A binder for this target, a DUF2795 domain-containing protein from Actinoplanes, had to solve a mixed chemical problem. The surface in question is largely helical and rich in alanine, so it offers many small apolar contacts but few deep holds. Arginines and a glutamate interrupt it, and a short, flexible glycine- and serine-containing loop borders it. A binder therefore needed apolar surface that fitted closely, with charges placed to match. Both the structures and the changes in binding described here came from computer prediction, and nothing was tested in the lab.

Target: MNFGDMSFHGGIQNFGGQNTNTQNNYAAPGDQVRGLLTAIRDEHPDPSYADREIAAIRGEIADGTPEARGHVQSRLRQLAASAGSTRTVVEAAAAIGAIVAGHWPL

Starting binder, a nanobody: QVQLVETGGGLVQAGGSLRLSCAASGNTSNIILMGWYRQAPGKQRELVAAIVIRRLILYADSVQGRFTISRDNAKNAVYLQMNSLTPEDTAVYFCNAPARASSGGGGWYEYWGQGTQVTVSS

This is the structural model for those sequences.
Amino acid sequence: MNFGDMSFHGGIQNFGGQNTNTQNNYAAPGDQVRGLLTAIRDEHPDPSYADREIAAIRGEIADGTPEARGHVQSRLRQLAASAGSTRTVVEAAAAIGAIVAGHWPL
Amino acid sequence: QVQLVETGGGLVQAGGSLRLSCAASGNTSNIILMGWYRQAPGKQRELVAAIVIRRLILYADSVQGRFTISRDNAKNAVYLQMNSLTPEDTAVYFCNAPARASSGGGGWYEYWGQGTQVTVSS
Repeated sequence: MNFGDMSFHGGIQNFGGQNTNTQNNYAAPGDQVRGLLTAIRDEHPDPSYADREIAAIRGEIADGTPEARGHVQSRLRQLAASAGSTRTVVEAAAAIGAIVAGHWPL
Repeated sequence: QVQLVETGGGLVQAGGSLRLSCAASGNTSNIILMGWYRQAPGKQRELVAAIVIRRLILYADSVQGRFTISRDNAKNAVYLQMNSLTPEDTAVYFCNAPARASSGGGGWYEYWGQGTQVTVSS
């Protein structure tokens, strides 16, 4: 529960280092984005739409240009806007937005 | 509506330390995350550090190991401890907080402080 997603399950080894200290999560930015996109896919009220937008986001991430970063951020806004009251989608989209603002290309 | 106020900027010599503070007020229950961005002259604004609720802390690669972000939930404040400063850290530092839109739709607004200047002399 502390650190949220620091524990690894399903065959992924726990990464040692800083444990319950203030907030020391060093998962690679790409891995963090993948987990957040999965959360969007799982929770979005329009699954077909979410799948298409997430596929497009993954393509823009692979492209890695400054224009592609802008497209990712625009698509995240659209995913969040279409999410109704689903807080998980809005929070995950905003988190991905912050990650790509600081780590581009991924 | 959310308001963010930064403090703690200033002039420091290379190798020195500063601690920035950002206090949030207003409708803070809608805040999704809080973070720090910086903008040097002629550069785009870039993420420095952020605390993502219930998930993780993010740092830019250039500051990892030197900067530490922390949060005081009782004060609705975040702090940025900056150690081992170099002239490349010179920038205006902005507090940022995306918050859910008040209409209850699926969007968010980004709130920004006015910025605090950090200048690192060599």

Residues were numbered sequentially along each chain, not by an antibody scheme. In the starting model, binder W108 in CDR3 lay across target R77, A80, A93 and A94, and binder E110 formed a salt bridge with R77. Binder R100 sat against target R87 despite their like charges. CDR1 contributed I32, against E91 and A94; CDR2 contributed V52, against A95, and L58, against I99. Each variant below was built on the incumbent, the best design so far, and replaced it only if predicted to bind more tightly.

The first variant combined R55->W in CDR2 with W108->D in CDR3. It was predicted to bind more weakly than the incumbent. R55 had held no steady contact, whereas W108 covered the alanines and R77. No reliable placement emerged for either new residue, but exchanging a broad aromatic ring for a small charged group probably cost apolar contact.

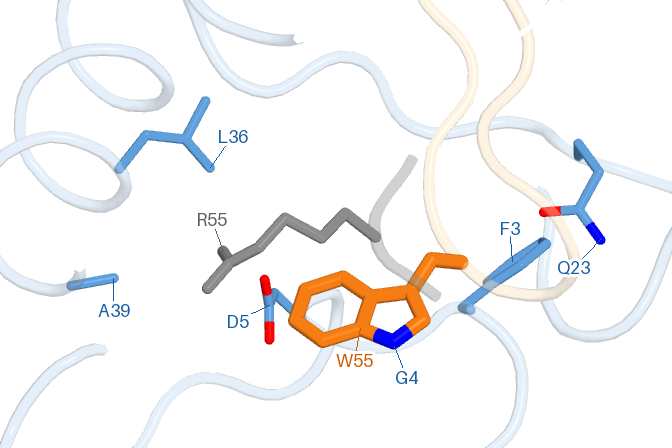
Close-up of R55->W laid onto the earlier design's pose, with the old side chain gray, the new one orange and target residues including Q23, L36 and A39 blue. Here and below, any dashes link polar atoms that lie close in one sampled model; some don't hold up in repeat predictions, and the text doesn't count them.

The next variant carried R55->K, G106->R and E110->P. It underperformed the incumbent in silico. G106 had lightly touched target A80, A81, G84 and V90, and E110 had paired with R77. The model gave no dependable new contacts; loss of the negative charge facing R77 is a likely contributor, though the edits were not separated.

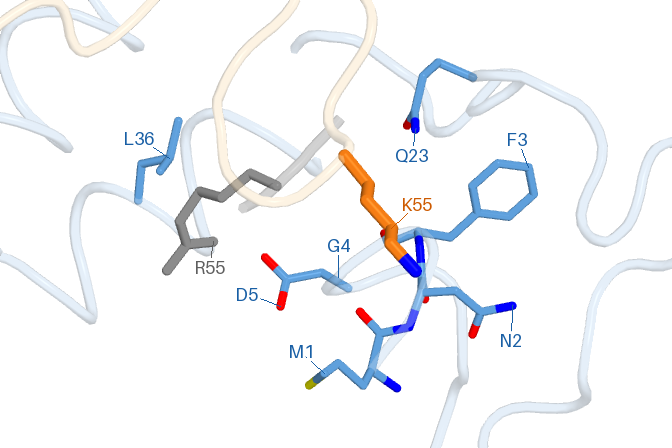
Close-up of R55->K laid onto the earlier design's pose, near target residues D5, Q23 and L36.

Three conservative substitutions followed: V52->I and L56->I in CDR2, and R100->K in CDR3. Predicted affinity was lower. Originally V52 rested on target A95, L56 on Q32 and R100 on R87. The variant's interface could not be placed with confidence, and nothing in the contacts explains why such modest changes were unfavorable together.

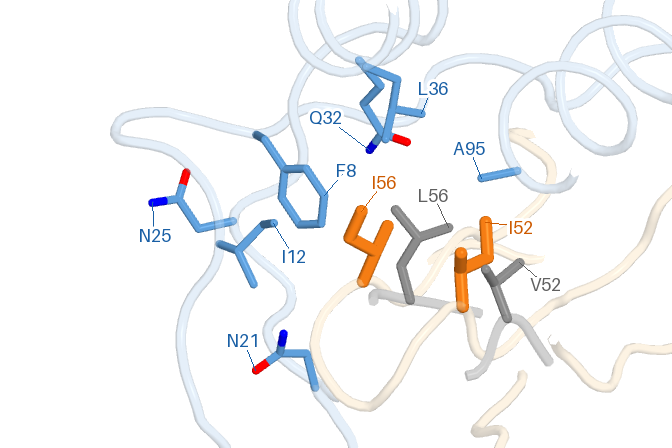
Close-up of V52->I and L56->I near target residues Q32, L36 and A95.

L33->M in CDR1, I57->H in CDR2 and G107->L in CDR3 were then combined. The set was predicted to destabilize the complex. L33 had made slight contact with target A94, A95 and A98, and G107 with A80, A81 and V90; I57 had no steady partner. The new arrangement was unresolved, but added bulk at G107 may have crowded the alanine surface.

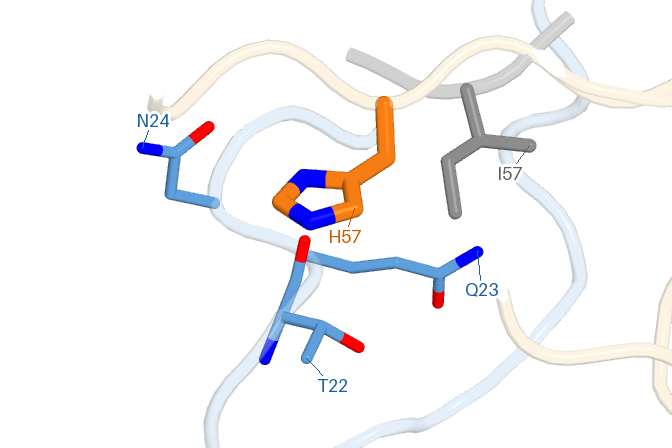
Close-up of I57->H near target residues T22, Q23 and N24.

L56->I returned, this time with R100->V. Modelled binding was about level with the incumbent, which was retained. I56 only grazed target Q32 and L36, and V100 only grazed R87 and V90. As the pose shifted, binder S29 gained a backbone hydrogen bond to R87. Relief of the like-charge approach may have offset the thinner contact.

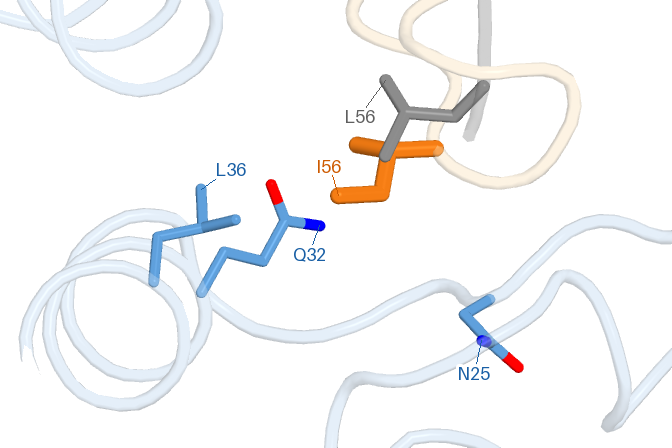
Close-up of L56->I near target residues N25, Q32 and L36.

The following variant held R55->Y, G105->T and E110->W. It was predicted to bind more weakly. G105 in CDR3 had barely met target G84, while E110 supplied the salt bridge to R77. The replacements had no trustworthy pose. Tryptophan is uncharged and could not restore that ionic pairing, a plausible part of the loss.

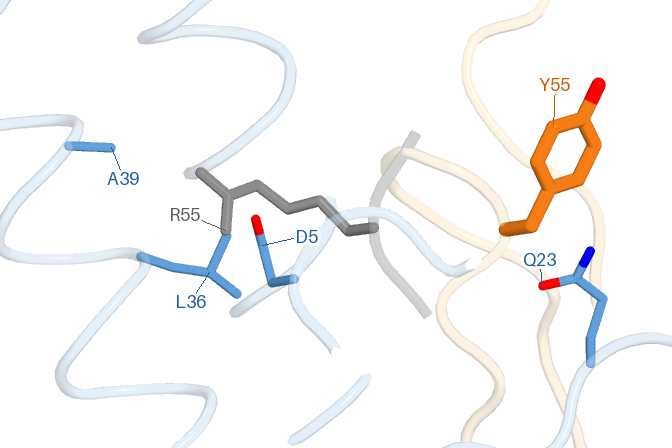
Close-up of R55->Y laid onto the earlier design's pose, near target residues D5, Q23, L36 and A39.

R55->F, R100->T and G106->Q came next. This combination was expected to diminish binding. Before the change, R100 lay against target R87, and G106 sat lightly beside A80, A81, G84 and V90. No contacts could be assigned confidently afterwards. A longer side chain at G106 may have fitted poorly in that close space, but its effect was not isolated.

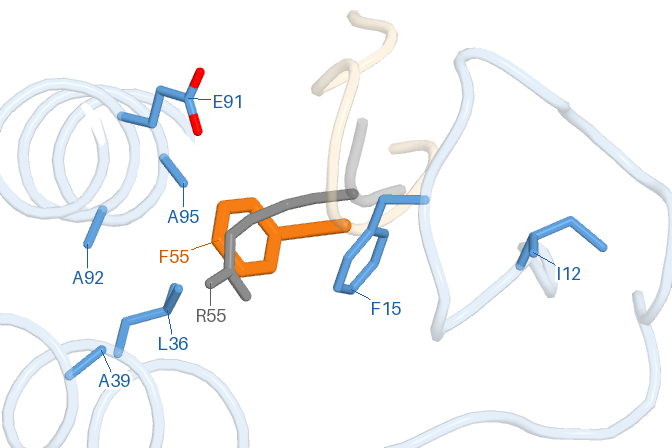
Close-up of R55->F near target residues L36, E91 and A95.

Another variant joined I32->Y in CDR1 to G105->Q and G107->T in CDR3. In silico it underperformed the incumbent. I32 had covered target E91 and A94, while both glycines made only light contacts. The variant's own contacts remained uncertain, so they do not show which substitution was responsible.

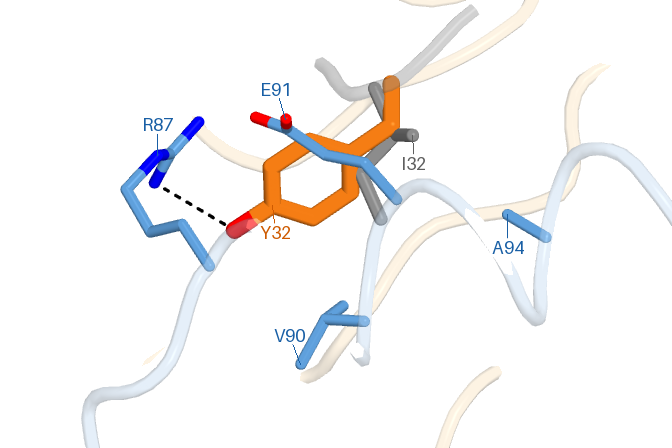
Close-up of I32->Y near target residues R87, V90, E91 and A94.

L58->V in CDR2 was paired with G105->Q in CDR3. The pair was predicted to bind more tightly and became the incumbent. V58 still lay against target I99, and Q105 still only touched G84. With a shifted pose, binder L47 reached A101 and D61 gained a hydrogen bond to H103. The smaller valine may have allowed a closer fit, but the pair was not dissected.

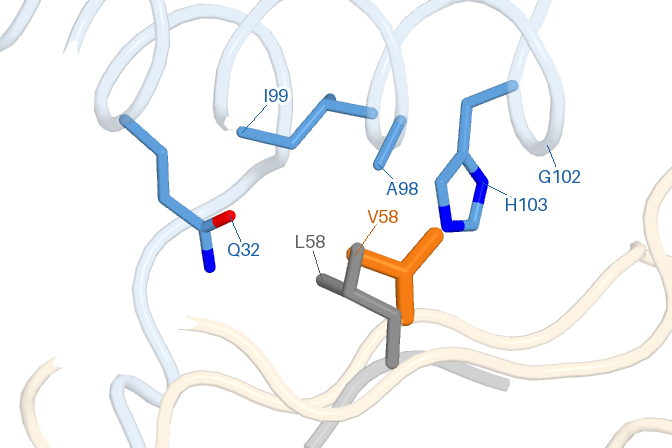
Close-up of L58->V near target residues A98, I99, G102 and H103.

On that background, R55->H, Y59->P and G107->M were introduced. Predicted affinity was far lower. R55 now lightly touched target Q13 and N24, Y59 made a backbone hydrogen bond to H103, and G107 made one between backbones with A80. The new pose was unreliable. Proline restricts the backbone and lacks its N–H group, so it may have disturbed the contact at H103.

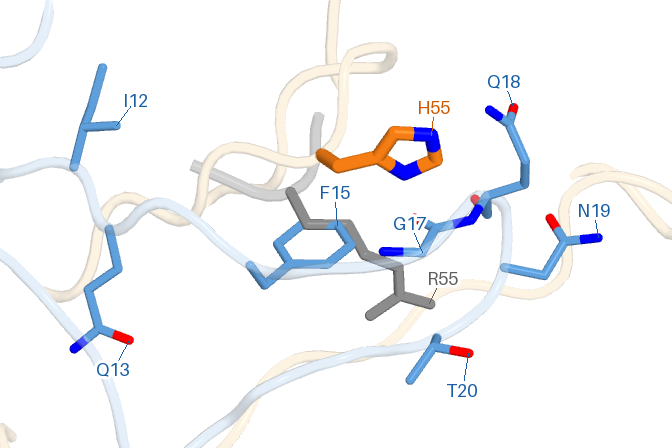
Close-up of R55->H near target residues Q13, N19 and T20.

L33->I, I53->F and G107->S formed the next set. It was predicted to destabilize the complex strongly. In the incumbent, L33 rested on target A94, I53 in CDR2 rested on E91, and G107 held its backbone bond with A80. What replaced these contacts could not be determined, and the earlier ones do not identify the cause.

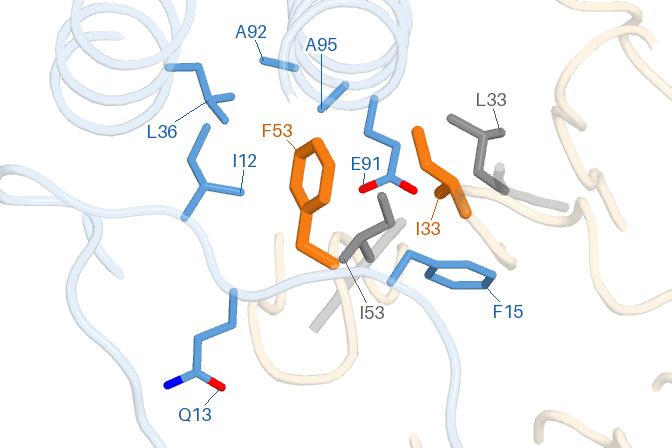
Close-up of L33->I and I53->F near target residues L36, E91 and A95.

A50->L in CDR2 was tested with W108->H and E110->A in CDR3. Binding was predicted to be much weaker. A50 had only brushed target A98, but W108 spanned R77, A80, V90, A93 and A94, and E110 paired with R77. The altered interface was not confidently modelled. Losing the negative charge and much of the aromatic surface probably contributed.

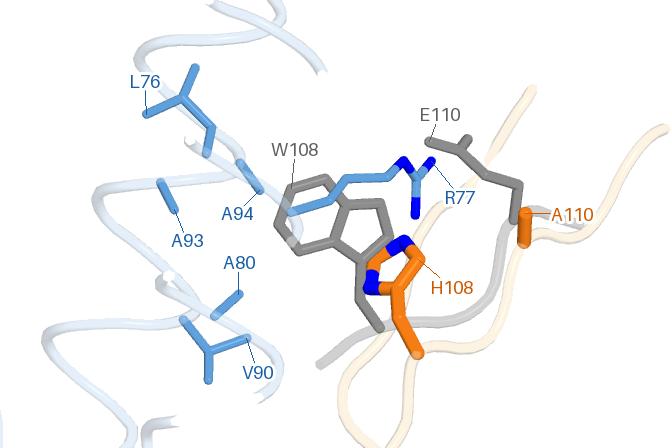
Close-up of W108->H and E110->A laid onto the earlier design's pose, near target residues R77, A80, V90 and A94.

L56->I was combined with P98->L and E110->D, the latter two in CDR3. This variant outperformed the incumbent by a wide margin in silico and replaced it. I56 met target A95 as well as I99, L98 lightly touched A94, and D110 preserved the salt bridge to R77. Binder I32 and R100 moved onto V90, while I32 and L33 gave up A94. The added apolar contact may have helped, though no single edit can be credited.

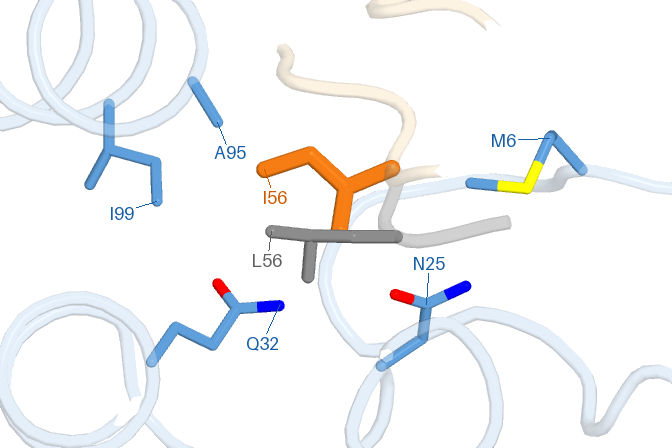
Close-up of L56->I near target residues Q32, A95 and I99.

The next variant contained L33->Q, I53->S and R55->K. It was predicted to boost binding and became the incumbent. Q33 kept slight contact with target A94 and A98, and S53 formed a hydrogen bond to E91, whereas K55 lost the salt bridge that R55 had made there. Binder V52 also settled on A94. The polar serine's bond may have compensated for the lost ionic contact.

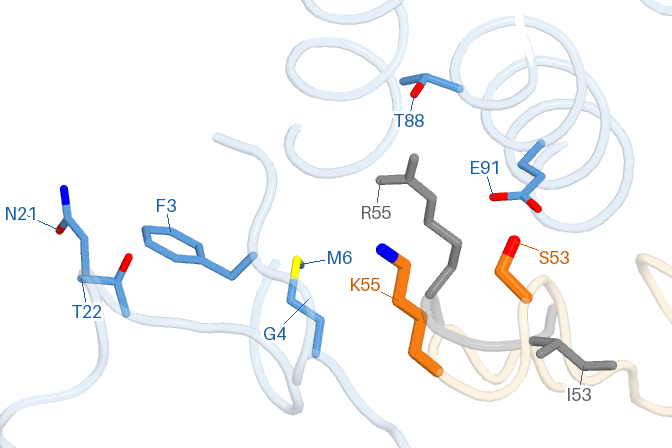
Close-up of I53->S and R55->K near target residues N21, T22 and E91.

R54->D in CDR2 was joined by R100->P and A101->P in CDR3. The variant was predicted to bind far more weakly. P100 retained V90 but not R87, and P101 gained A81; D54, like R54, had no steady partner. K55 now paired with E91, yet backbone bonds from binder D61, G106 and G107 to target G102, G84 and A80 disappeared. Proline's rigidity may have disfavored the earlier loop shape.

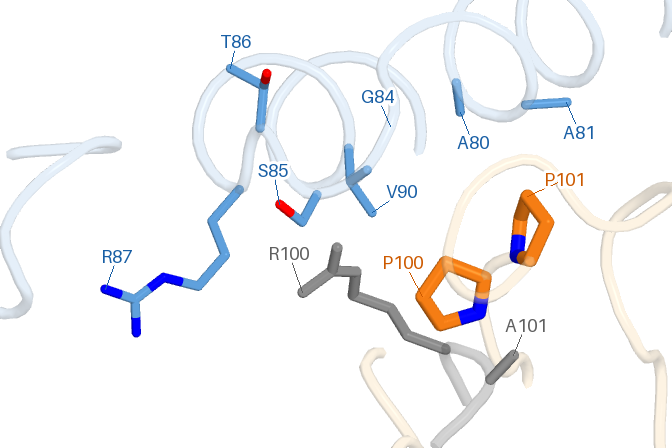
Close-up of R100->P and A101->P near target residues A81, G84, R87 and V90.

Q33->L, S53->N and I56->L were then tried together. Predicted affinity was essentially unchanged, so the incumbent stayed. L33 still only skimmed target A94 and A98; N53 kept the hydrogen bond to E91 and added contact with it. L56 reached A95 and I99 where I56 had slightly touched L36 and A95, but V52 left A94. These gains and losses may have balanced.

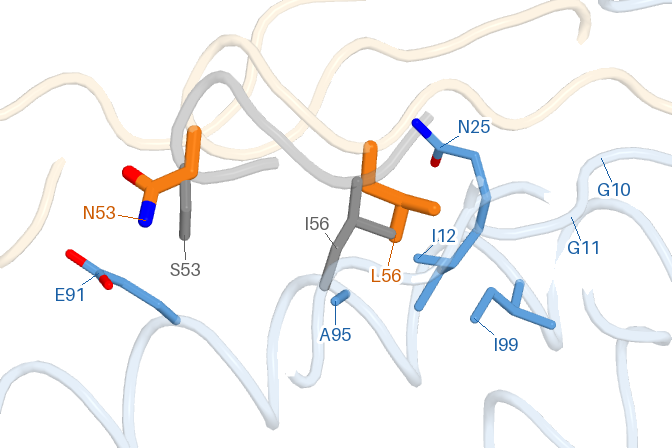
Close-up of S53->N and I56->L near target residues E91, A95 and I99.

R100->P reappeared, now with S102->P in CDR3. The pair was predicted to diminish binding. P100 only skimmed target R87 and lost V90, while position 102 had no steady contact before or after. Binder N30 and W108 gained backbone hydrogen bonds to R87 and R77, but G106 and G107 lost theirs with G84 and A80. Two rigid prolines may again have unsettled the loop.

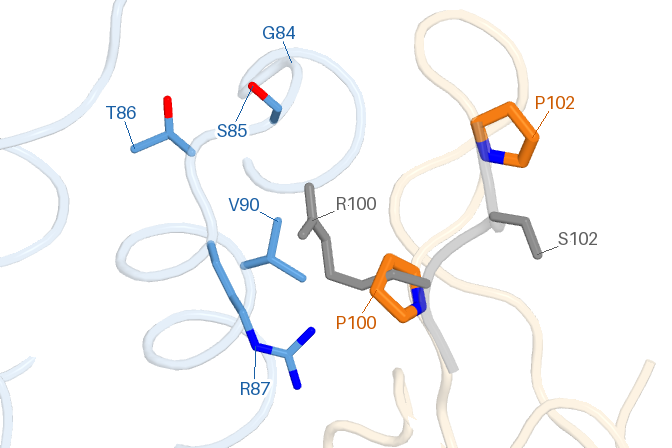
Close-up of R100->P and S102->P near target residues G84, T86, R87 and V90.

Finally, I32->H, I56->V and Q105->L were combined. The variant was predicted to destabilize the complex markedly. I32 had rested on target E91, I56 had slightly touched L36 and A95, and Q105 had just met G84. No dependable interface was recovered. Histidine is more polar than isoleucine and may have suited I32's place less well, but the three effects remain entangled.

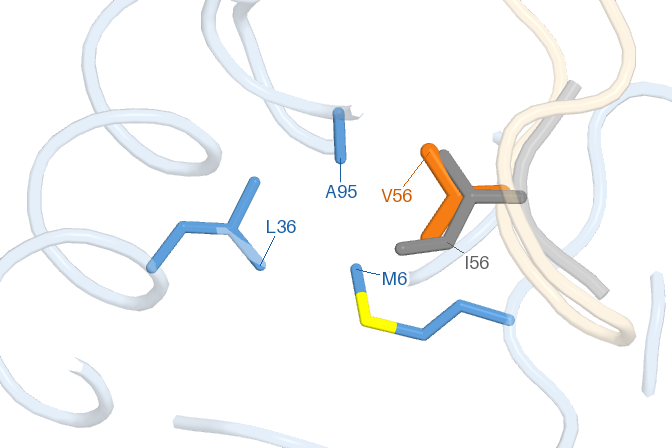
Close-up of I56->V laid onto the earlier design's pose, near target residues M6, L36 and A95.

The best design overall was therefore the incumbent carrying Q33, S53, K55, I56, V58, L98, Q105 and D110. It was predicted to bind far more tightly than the starting nanobody, through a confidently modelled interface.

Best design: QVQLVETGGGLVQAGGSLRLSCAASGNTSNIIQMGWYRQAPGKQRELVAAIVSRKIIVYADSVQGRFTISRDNAKNAVYLQMNSLTPEDTAVYFCNALARASSGQGGWYDYWGQGTQVTVSS

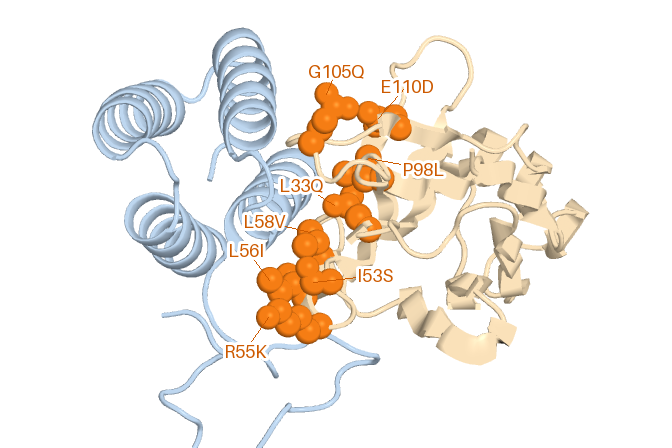
The whole complex, with the target pale blue, the binder pale orange and the side chains that differ from the starting design shown as orange spheres.

Taken together, the predictions favored a broad aromatic residue at binder 108, where W108 covered target R77, A80, V90, A93 and A94; aspartate and histidine there both appeared in weaker variants. Position 110 favored a negative charge facing R77: glutamate and aspartate both kept the salt bridge, while proline, tryptophan and alanine accompanied losses. Compact apolar side chains suited V52 and V58 against the alanines and I99, and isoleucine at 32 was better supported than tyrosine or histidine. At 56, isoleucine and leucine both seemed tolerable, depending on their companions. Serine or asparagine at 53 could hydrogen-bond to E91.

The backbone mattered too. The predictions favored keeping G106 and G107, whose bonds to G84 and A80 accompanied the best design, and avoiding proline at 59 and around 100 to 102. R100 was best retained even though it approached the like-charged R87; valine was roughly neutral in one pairing, whereas lysine, threonine and proline occurred in weaker variants. Position 55 gave no simple rule, since lysine appeared in both a weaker and a stronger combination. Because nearly every substitution was made in company, these preferences are best read as guides for single-residue tests, not as settled causes.